The target is YbhB/YbcL family Raf kinase inhibitor-like protein, from Candidatus Lokiarchaeota archaeon.

Target sequence: MILKSDDFNNNEPLDKKFTCDGEDFSPHLRWSNPPEGTKSFALTFSRVDPEQGEINHWNVYNIPAELNEIEQDGVIPGIQVRNDFYTLNYEGPNATGGVQKYIFRIYALDVEKLEGLNDKNFRRIINVHTIERAQLIAFYERKTKPKPLASCSGSCSGNPLDFEQ

Starting design, an 88-residue minibinder and the first template: MKKKIFKFKLRVVYIIRKNGKIIKIEYEEEYPEEVDDDEDEDDYEDMLDDLIDKFYKKVDVIILEYLEDDEDDDSSVKNIEFEVIEEN

Modelled complex:
């Protein structure tokens, strides 16, 4: 199974429009060659923190098996679960402190529908039902100048819970 | 109130197929958790869900390290085992 985008290539920087420094649009995503037995998809976007683990930016499940594409800033064809910034939608790259690594994942699931997923059980339940997953890696560096004014520390939308543990 | 300490061992096994090769990854971590004797079932389940979520967030960073060495080929990743072992 392969995950790609018309907006960026694997291991490339994301354009500002897909980040909190721009319009915060979700990028175009396309997946192909799902394994036999695929009955639905899940989709995630997260930041990679080598020390603390991943930080969730976007969690989607119950994407119909006949779909293989999400348009740039398009209608999301699944159920969105709360991310680590307390929103249900895509939250683009927002971390400061140099070049940061972000990862999109597509999961081929062996069930048509799941119910009752939340931010705490999402990874466990999706992994139990995953036949195969694929990834697409992006980078982003916020070019925030040193200022005496307040800046988004790890989020443009507010204080994420995971940064205070 | 009385407090009890539970010991949770969380364990996963993943299969990574990459460039015609198969890599098996096994990872486990122990979590000592202090639980009040009067906690109900919902509080226990919430605590366990938080531990499992934290565990998987770390696991996915580890799995990524095995995928990054060869960027040119398709790979597949499957979680084939997940266990929670509670002691006492």
């Amino acid at each position: 199974m392969i995950l790609k985008s018309d907006d960026f290539n694997n291991n490339e920087p994301l354009d500002k429009k897909f980040t909190c420094d721009g319009e915060d649009f979700s990028p175009h995503l396309r997946w192909s060659n799902p394994p036999e037995g695929t009955k639905s998809f899940a989709l995630t976007f997260s930041r990679v923190d080598p020390e603390q683990g991943e930080i969730n930016h976007w969690n989607v499940y119950n994407i119909p098996a006949e779909l293989n594409e999400i348009e740039q800033d398009g209608v999301i064809p699944g159920i969105q679960v709360r991310n680590d910034f307390y929103t249900l939608n895509y939250e683009g790259p927002n971390a400061t402190g140099g070049v940061q690594k972000y990862i999109f994942r597509i999961y081929a699931l062996d069930v048509e529908k799941l119910e009752g997923l939340n931010d705490k059980n999402f990874r466990r339940i999706i992994n139990v039902h995953t036949i195969e997953r694929a990834q697409l890696i992006a980078f982003y560096e916020r070019k925030t100048k040193p200022k005496p004014l307040a800046s988004c520390s790890g989020s443009c939308s507010g204080n994420p819970l995971d940064f205070e543990q | 109130m009385k407090k009890k300490i539970f010991k949770f061992k969380l364990r996963v096994v993943y299969i990574i197929r990459k460039n015609g090769k198969i890599i098996k990854i096994e990872y486990e971590e122990e979590y000592p958790e202090e639980v009040d004797d009067d906690e109900d079932e919902d509080d226990y389940e919430d605590m366990l869900d938080d531990l499992i979520d934290k565990f998987y967030k770390k696991v996915d960073v580890i799995i990524l390290e095995y995928l990054e060495d060869d960027e040119d080929d398709d790979s597949s990743v499957k979680n084939i085992e997940f266990e929670v072992i509670e002691e006492n």

Every structure and every binding outcome described here was computed, not measured.

### Mutant 1: Lys78Gln

The first mutant carried a single change, Lys78Gln, in strand 3 of the binder. It was about as likely to bind as the template, by the model, and the template was kept. Lys78 had packed against the target's Ile131. Gln78, which is shorter and uncharged, made only slight contact with the same residue. Since thinning this contact cost nothing noticeable, the lysine was probably contributing little to predicted binding.

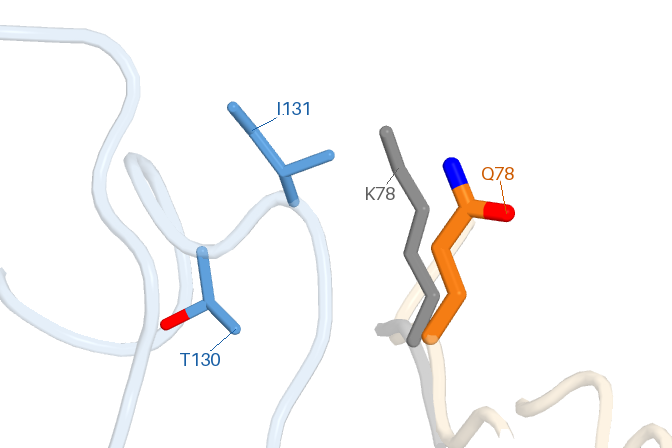
Close-up of Lys78Gln with the target's Thr130 and Ile131; the old side chain is gray, the new one orange and the target's residues blue. Here and below, any dashes link polar atoms that lie close in one sampled model; a bond that most other predictions lack is treated as absent in the text.

### Mutant 2: Glu68Asp

Glu68Asp shortened an acidic side chain in the loop that follows helix 1, keeping its negative charge. By the model, this mutant was neither more nor less likely to bind than the template, which stayed in place. Glu68 had formed a salt bridge with the target's Lys101, whereas Asp68 held no lasting contact with the target. The likely reading is that this salt bridge was not decisive for the predicted binding of the template.

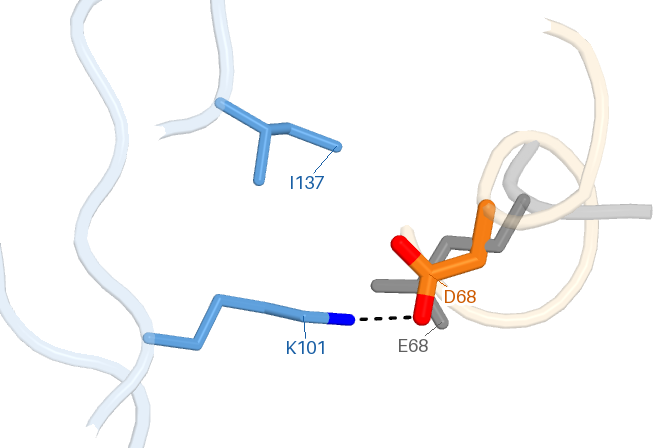
Close-up of Glu68Asp with the target's Lys101 and Ile137.

### Mutant 3: Lys57Arg, Asp60Tyr and Asp74Phe

Three changes were made together: Lys57Arg and Asp60Tyr in helix 1, and Asp74Phe in the loop before strand 3. The mutant was much less likely to bind, by the model, so the template did not change. In the template, Lys57 packed on the target's Gly53, Glu54 and Arg123, paired backbone to backbone with Glu54, and formed a salt bridge with Asp84. Asp60 packed on Arg105 and formed salt bridges with Arg123 and Arg133, although it also lay close to the like-charged Glu54. Asp74 packed on Ile2. The model could not place the mutant reliably on the target, so no new contacts can be described. One plausible factor is that Tyr60 lacked the negative charge that had faced the target's arginines, but the three changes were not separated.

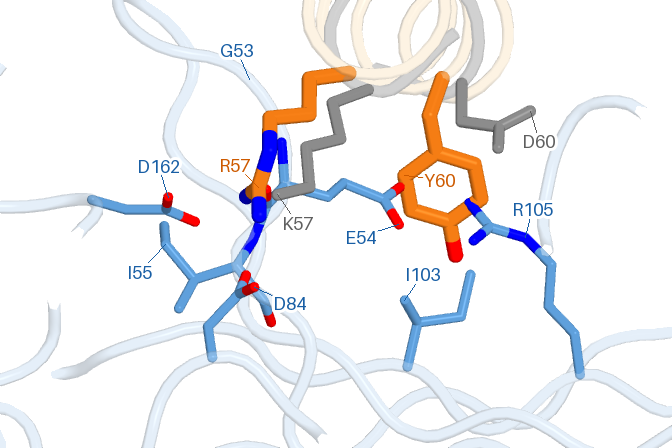
Close-up of Lys57Arg and Asp60Tyr, with the mutant laid onto the template's pose, and the target's Gly53, Glu54, Ile55, Asp84, Ile103, Arg105 and Asp162.

### Mutant 4: Ile52Trp, Asp53Glu and Asp60Met

This mutant combined Ile52Trp, Asp53Glu and Asp60Met, all in helix 1. It, too, was much less likely to bind than the template, by the model, and was set aside. Ile52 had packed on the target's Arg124 and Asp53 on its Lys120, while Asp60 had served the arginines described above. No dependable placement was predicted for the new side chains. Asp53Glu preserved charge, but Asp60Met replaced an acid with a neutral side chain beside basic target residues, which may have contributed. The shares of the larger Trp52 and of Glu53 remain unknown.

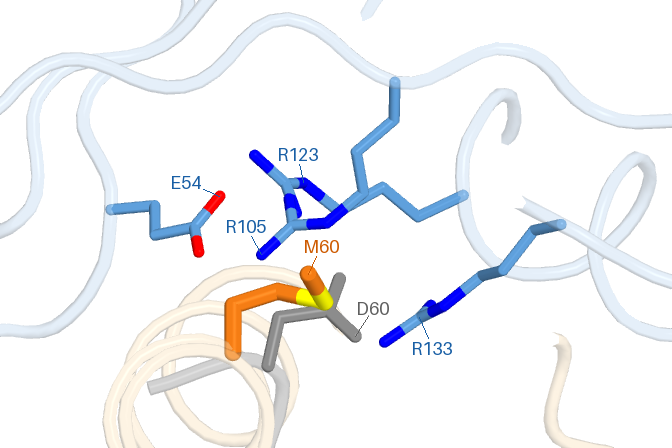
Close-up of Asp60Met, with the mutant laid onto the template's pose, and the target's Glu54, Arg105, Arg123 and Arg133.

### Mutant 5: Asp49Glu, Lys57Tyr and Lys78His

Asp49Glu and Lys57Tyr altered helix 1, and Lys78His altered strand 3. By the model, the combination was much less likely to bind; the template carried on unchanged. Asp49 had formed a salt bridge with the target's Arg124, Lys57 had held Asp84 and the stretch around Gly53 and Glu54, and Lys78 had packed on Ile131. The predicted pose of the mutant was too uncertain to show what replaced these contacts. Losing the positive charge opposite Asp84 is a reasonable suspect, since tyrosine cannot form that salt bridge, but the result belongs to all three changes together.

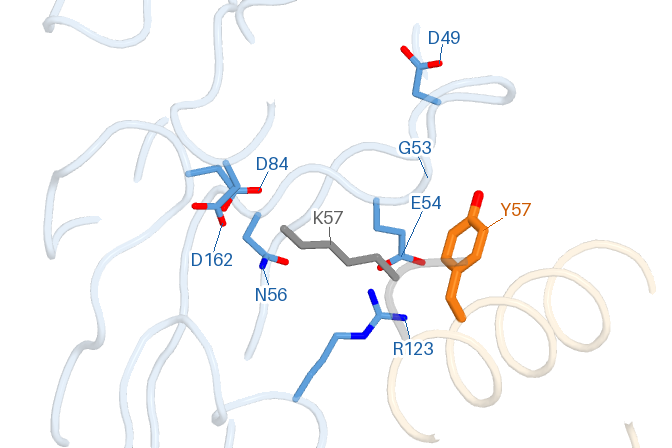
Close-up of Lys57Tyr with the target's Asp49, Gly53, Glu54, Asn56, Asp84, Arg123 and Asp162.

### Mutant 6: Val61Ile, Glu68Asp and Asn79Arg

Here Val61Ile in helix 1 was joined by Glu68Asp in the following loop and Asn79Arg in strand 3. The mutant was much less likely to bind, by the model, and the template remained the reference. Val61 had packed on the target's Val48 and Gly53; Ile61 only grazed Gly53. Asp68 did form a salt bridge with Lys101 this time, and Arg79 gained a hydrogen bond to the backbone of Asn127, where Asn79 had made only slight contact. Elsewhere, Asp50 lost its packing and salt bridge with the target's Lys120, and Tyr56 no longer packed on Arg123. Isoleucine's extra bulk may have suited the spot less well than valine, but no single change can be blamed. Glu68Asp alone had left the prediction essentially level.

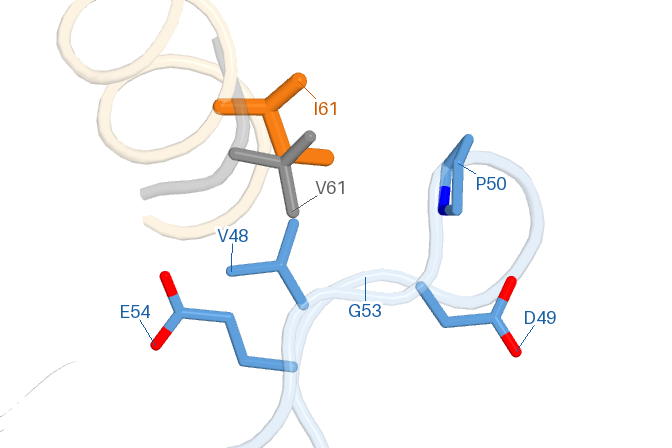
Close-up of Val61Ile with the target's Val48, Asp49, Pro50, Gly53 and Glu54.

### Mutant 7: Lys57Gln, Ile63Trp and Asp74Tyr

Lys57Gln and Ile63Trp were introduced in helix 1, with Asp74Tyr in the loop before strand 3. This mutant was much less likely to bind than the template, by the model, and was not carried forward. Lys57 had bridged to the target's Asp84 and packed near Glu54, Ile63 had just touched Arg133, and Asp74 had packed on Ile2. Again, no reliable pose emerged for the mutant. Glutamine is polar but uncharged, so the loss of attraction to Asp84 may have mattered; the two added aromatic side chains are equally untested on their own.

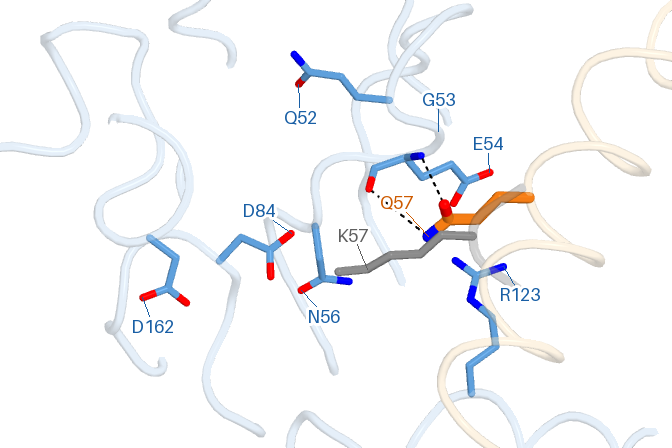
Close-up of Lys57Gln with the target's Gln52, Gly53, Glu54, Asn56, Asp84, Arg123 and Asp162.

### Mutant 8: Asp53Phe

Asp53Phe was tested alone, placing a large aromatic side chain in helix 1. The mutant was much less likely to bind, by the model, and the template was retained. Asp53 had packed on the target's Lys120. With Phe53, the model no longer settled on a trustworthy arrangement of the two proteins. Because this was the only change, the predicted loss can be assigned to it. The probable cause is phenylalanine's bulk and hydrophobic character at a site lined by charged target residues.

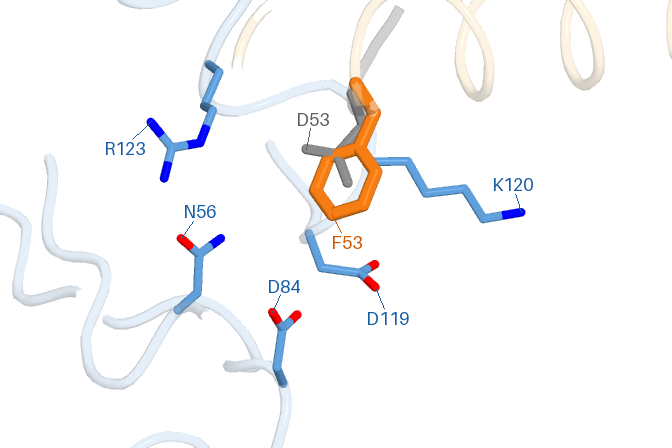
Close-up of Asp53Phe with the target's Asn56, Asp84, Asp119, Lys120 and Arg123.

### Mutant 9: Glu71Asp

Glu71Asp shortened another acidic side chain in the loop between helix 1 and strand 3. Its predicted chance of binding was about the same as the template's, by the model, so nothing was carried forward. Glu71 had made a hydrogen bond to the target's Asn11, and Asp71 made no lasting contact. That hydrogen bond was therefore probably a minor part of the predicted interface.

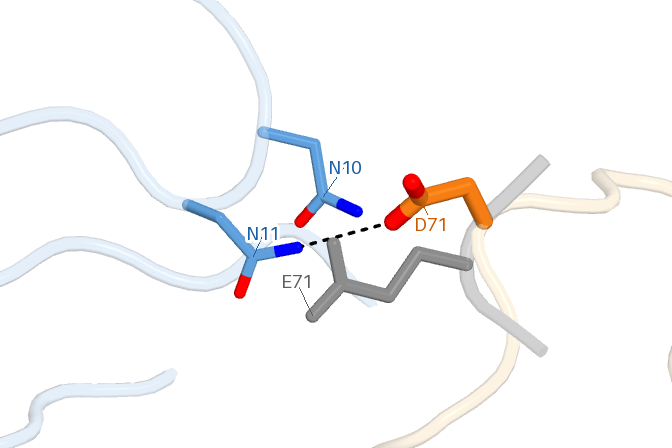
Close-up of Glu71Asp with the target's Asn10 and Asn11.

### Mutant 10: Lys57Asn, Val61Ala and Glu71Asn

Lys57Asn and Val61Ala, both in helix 1, were combined with Glu71Asn in the loop. The mutant was less likely to bind, by the model, and the template stood. Asn57 still packed on the target's Gly53 and made hydrogen bonds to Arg123 and to the backbone of Glu54, but the salt bridge with Asp84 was gone. Ala61 had no lasting contact in place of valine's packing on Val48 and Gly53, and Asn71 only brushed Asn10 and Asn11. The whole pose shifted: Asp49 now packed on Lys120 and Asn121, while Asp60 lost its packing on Arg105. Asparagine's missing charge probably weakened the hold on Asp84, though alanine's smaller size could also have played a part.

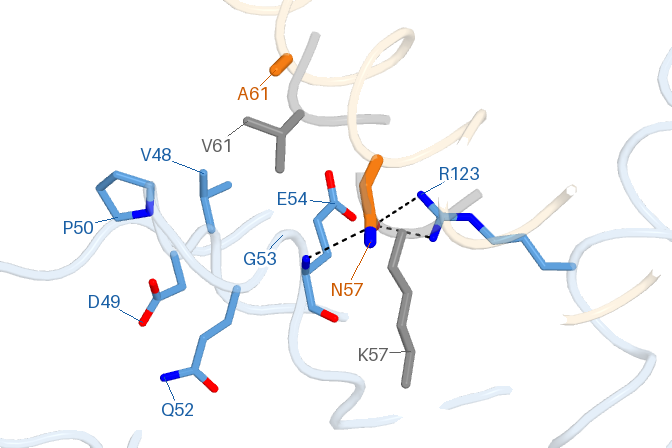
Close-up of Lys57Asn and Val61Ala with the target's Val48, Asp49, Pro50, Gln52, Gly53, Glu54 and Arg123.

### Mutant 11: Asp53Ser

Asp53Ser put a small, neutral, polar side chain in helix 1. The mutant was about as likely to bind as the template, by the model, and did not replace it. Ser53 still packed on the target's Lys120, as Asp53 had, although Asp74 lost its packing on Ile2. Serine's small size likely let the helix keep its place, and a negative charge at position 53 did not appear essential in this template.

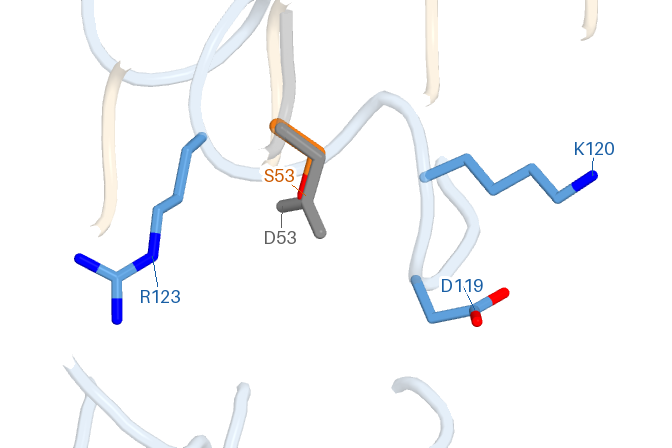
Close-up of Asp53Ser with the target's Asp119, Lys120 and Arg123.

### Mutant 12: Lys57Arg

Lys57Arg was made on its own, exchanging one positively charged side chain in helix 1 for another. This mutant was more likely to bind, by the model, and became the new template. Arg57 kept the salt bridge with the target's Asp84, the packing on Gly53 and Arg123, and the backbone pairing with Glu54. It also added a side-chain hydrogen bond to the backbone of Glu54, despite sitting near the like-charged Arg123. Around it, Asp53 gained a salt bridge with Arg123, while Asp60 gained one with Arg105 and lost its own with Arg123. The improvement plausibly came from retaining the positive charge while adding a hydrogen bond.

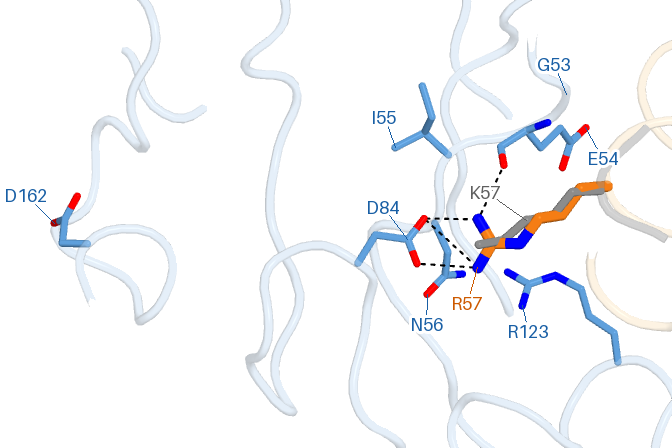
Close-up of Lys57Arg with the target's Gly53, Glu54, Ile55, Asn56, Asp84, Arg123 and Asp162.

### Mutant 13: Ser75Ile

With Arg57 now in the template, Ser75Ile replaced a small polar residue at the start of strand 3 with a larger hydrophobic one. By the model, the likelihood of binding was essentially unchanged, and the template was kept. Ser75 had lightly touched the target's Met1, Glu132 and Gln135; Ile75 lightly touched Met1, Glu132 and Arg133. Asp60 also regained a salt bridge with Arg123. The new side chain apparently found little additional surface to use.

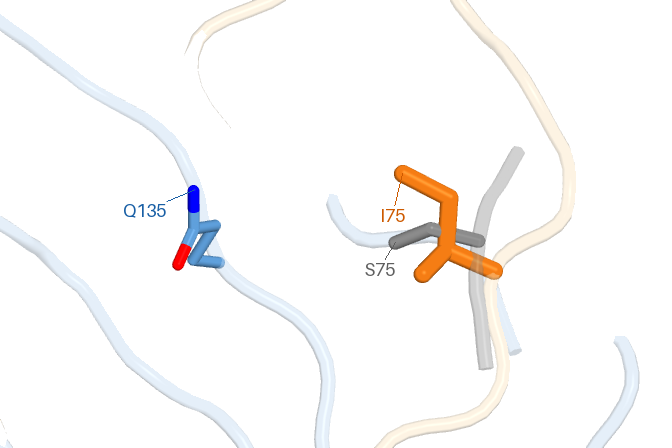
Close-up of Ser75Ile with the target's Gln135.

### Mutant 14: Ile52Tyr, Val61Ala and Asp69Asn

Ile52Tyr and Val61Ala changed helix 1, and Asp69Asn changed the loop after it. The mutant was less likely to bind, by the model, so the Arg57 template continued. Tyr52 packed on the target's Arg124, just as Ile52 had. Ala61 lost valine's packing on Val48 and Gly53, though its backbone made a hydrogen bond to Glu54. Asn69 gave up a slight contact with Asn11. Asp60 exchanged its salt bridge with Arg105 for one with Arg123, and Asp53 lost its own bridge to Arg123. Alanine may simply have been too small to fill valine's place, but the changes were not tested separately.

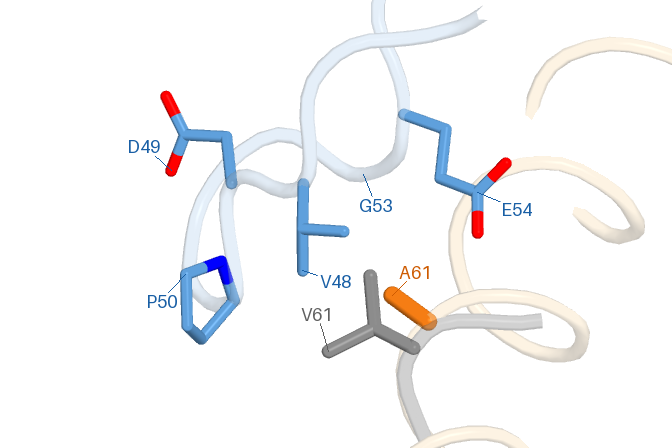
Close-up of Val61Ala with the target's Val48, Asp49, Pro50, Gly53 and Glu54.

### Mutant 15: Phe6Ile, Glu65Asn and Asp73Gln

Phe6Ile in strand 1, Glu65Asn in helix 1 and Asp73Gln in the loop before strand 3 were made together on the Arg57 template. The mutant was more likely to bind, by the model, and took over as the template. Neither Phe6 nor Glu65 had a lasting contact with the target, and their replacements had none either. Asp73 had packed on and bridged to the target's Lys4, whereas Gln73 only lightly touched Met1, Ile2 and Asn10. Asp60 regained its salt bridge with Arg123. These contacts do not clearly explain the gain, and it cannot be assigned to any one of the three changes.

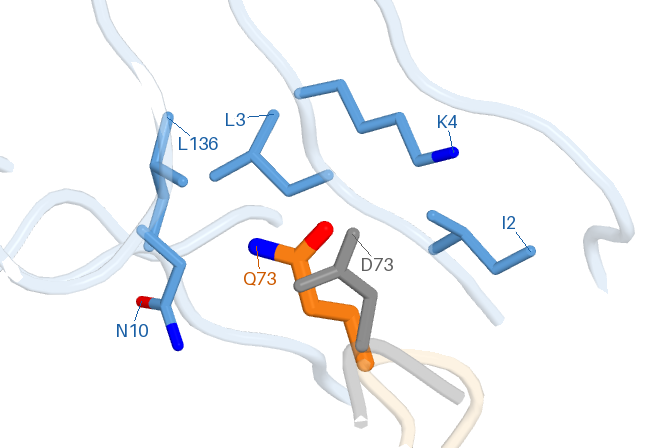
Close-up of Asp73Gln with the target's Ile2, Leu3, Lys4, Asn10 and Leu136.

### Final design and lessons

The last mutant was the best design overall, and was more likely to bind than the starting design, by the model. It differed from the start by Phe6Ile, Lys57Arg, Glu65Asn and Asp73Gln.

Final design: MKKKIIKFKLRVVYIIRKNGKIIKIEYEEEYPEEVDDDEDEDDYEDMLDDLIDKFYRKVDVIILNYLEDDEDQDSSVKNIEFEVIEEN

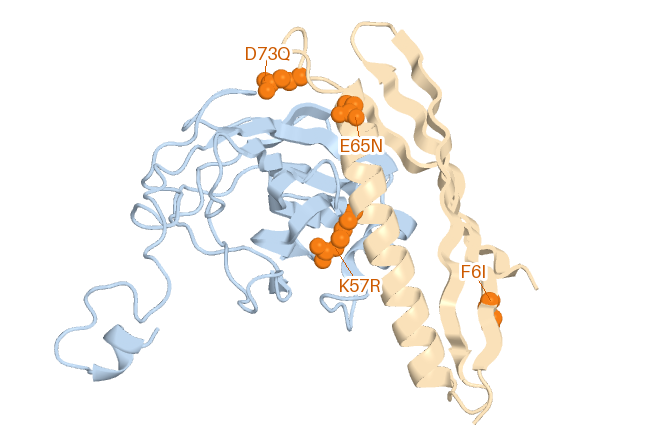
The whole final complex, with the target pale blue, the binder pale orange and the side chains that differ from the starting design shown as orange spheres.

The predictions favored a binder whose helix 1 met this target with matched charges. Position 57 carried the clearest lesson: it favored a long, positively charged side chain facing the target's Asp84 and Glu54, with arginine preferred over lysine. Asparagine, glutamine and tyrosine there appeared only in less favorable combinations. At position 60, an acid suited the target's Arg105, Arg123 and Arg133; tyrosine and methionine both accompanied large predicted losses, though never alone. Asp49 and Asp50 offered similar charge pairing with the target's Arg124 and Lys120.

Position 53 favored a small polar or acidic side chain. Serine was tolerated, phenylalanine was strongly disfavored, and glutamate was tried only in a losing combination. Position 61 seemed to want valine's size against the target's Val48 and Gly53, since alanine and isoleucine both came with losses, again alongside other changes. Leu64 added hydrophobic packing on Ile103 and Ile137, and Val77 paired with Arg133 through the backbone.

Positions 68, 71, 75 and 78 tolerated the single changes tested, so they looked like less promising places to seek large gains. For this target, the predictions favored preserving the charged contacts of helix 1 and avoiding bulky aromatic residues at position 53.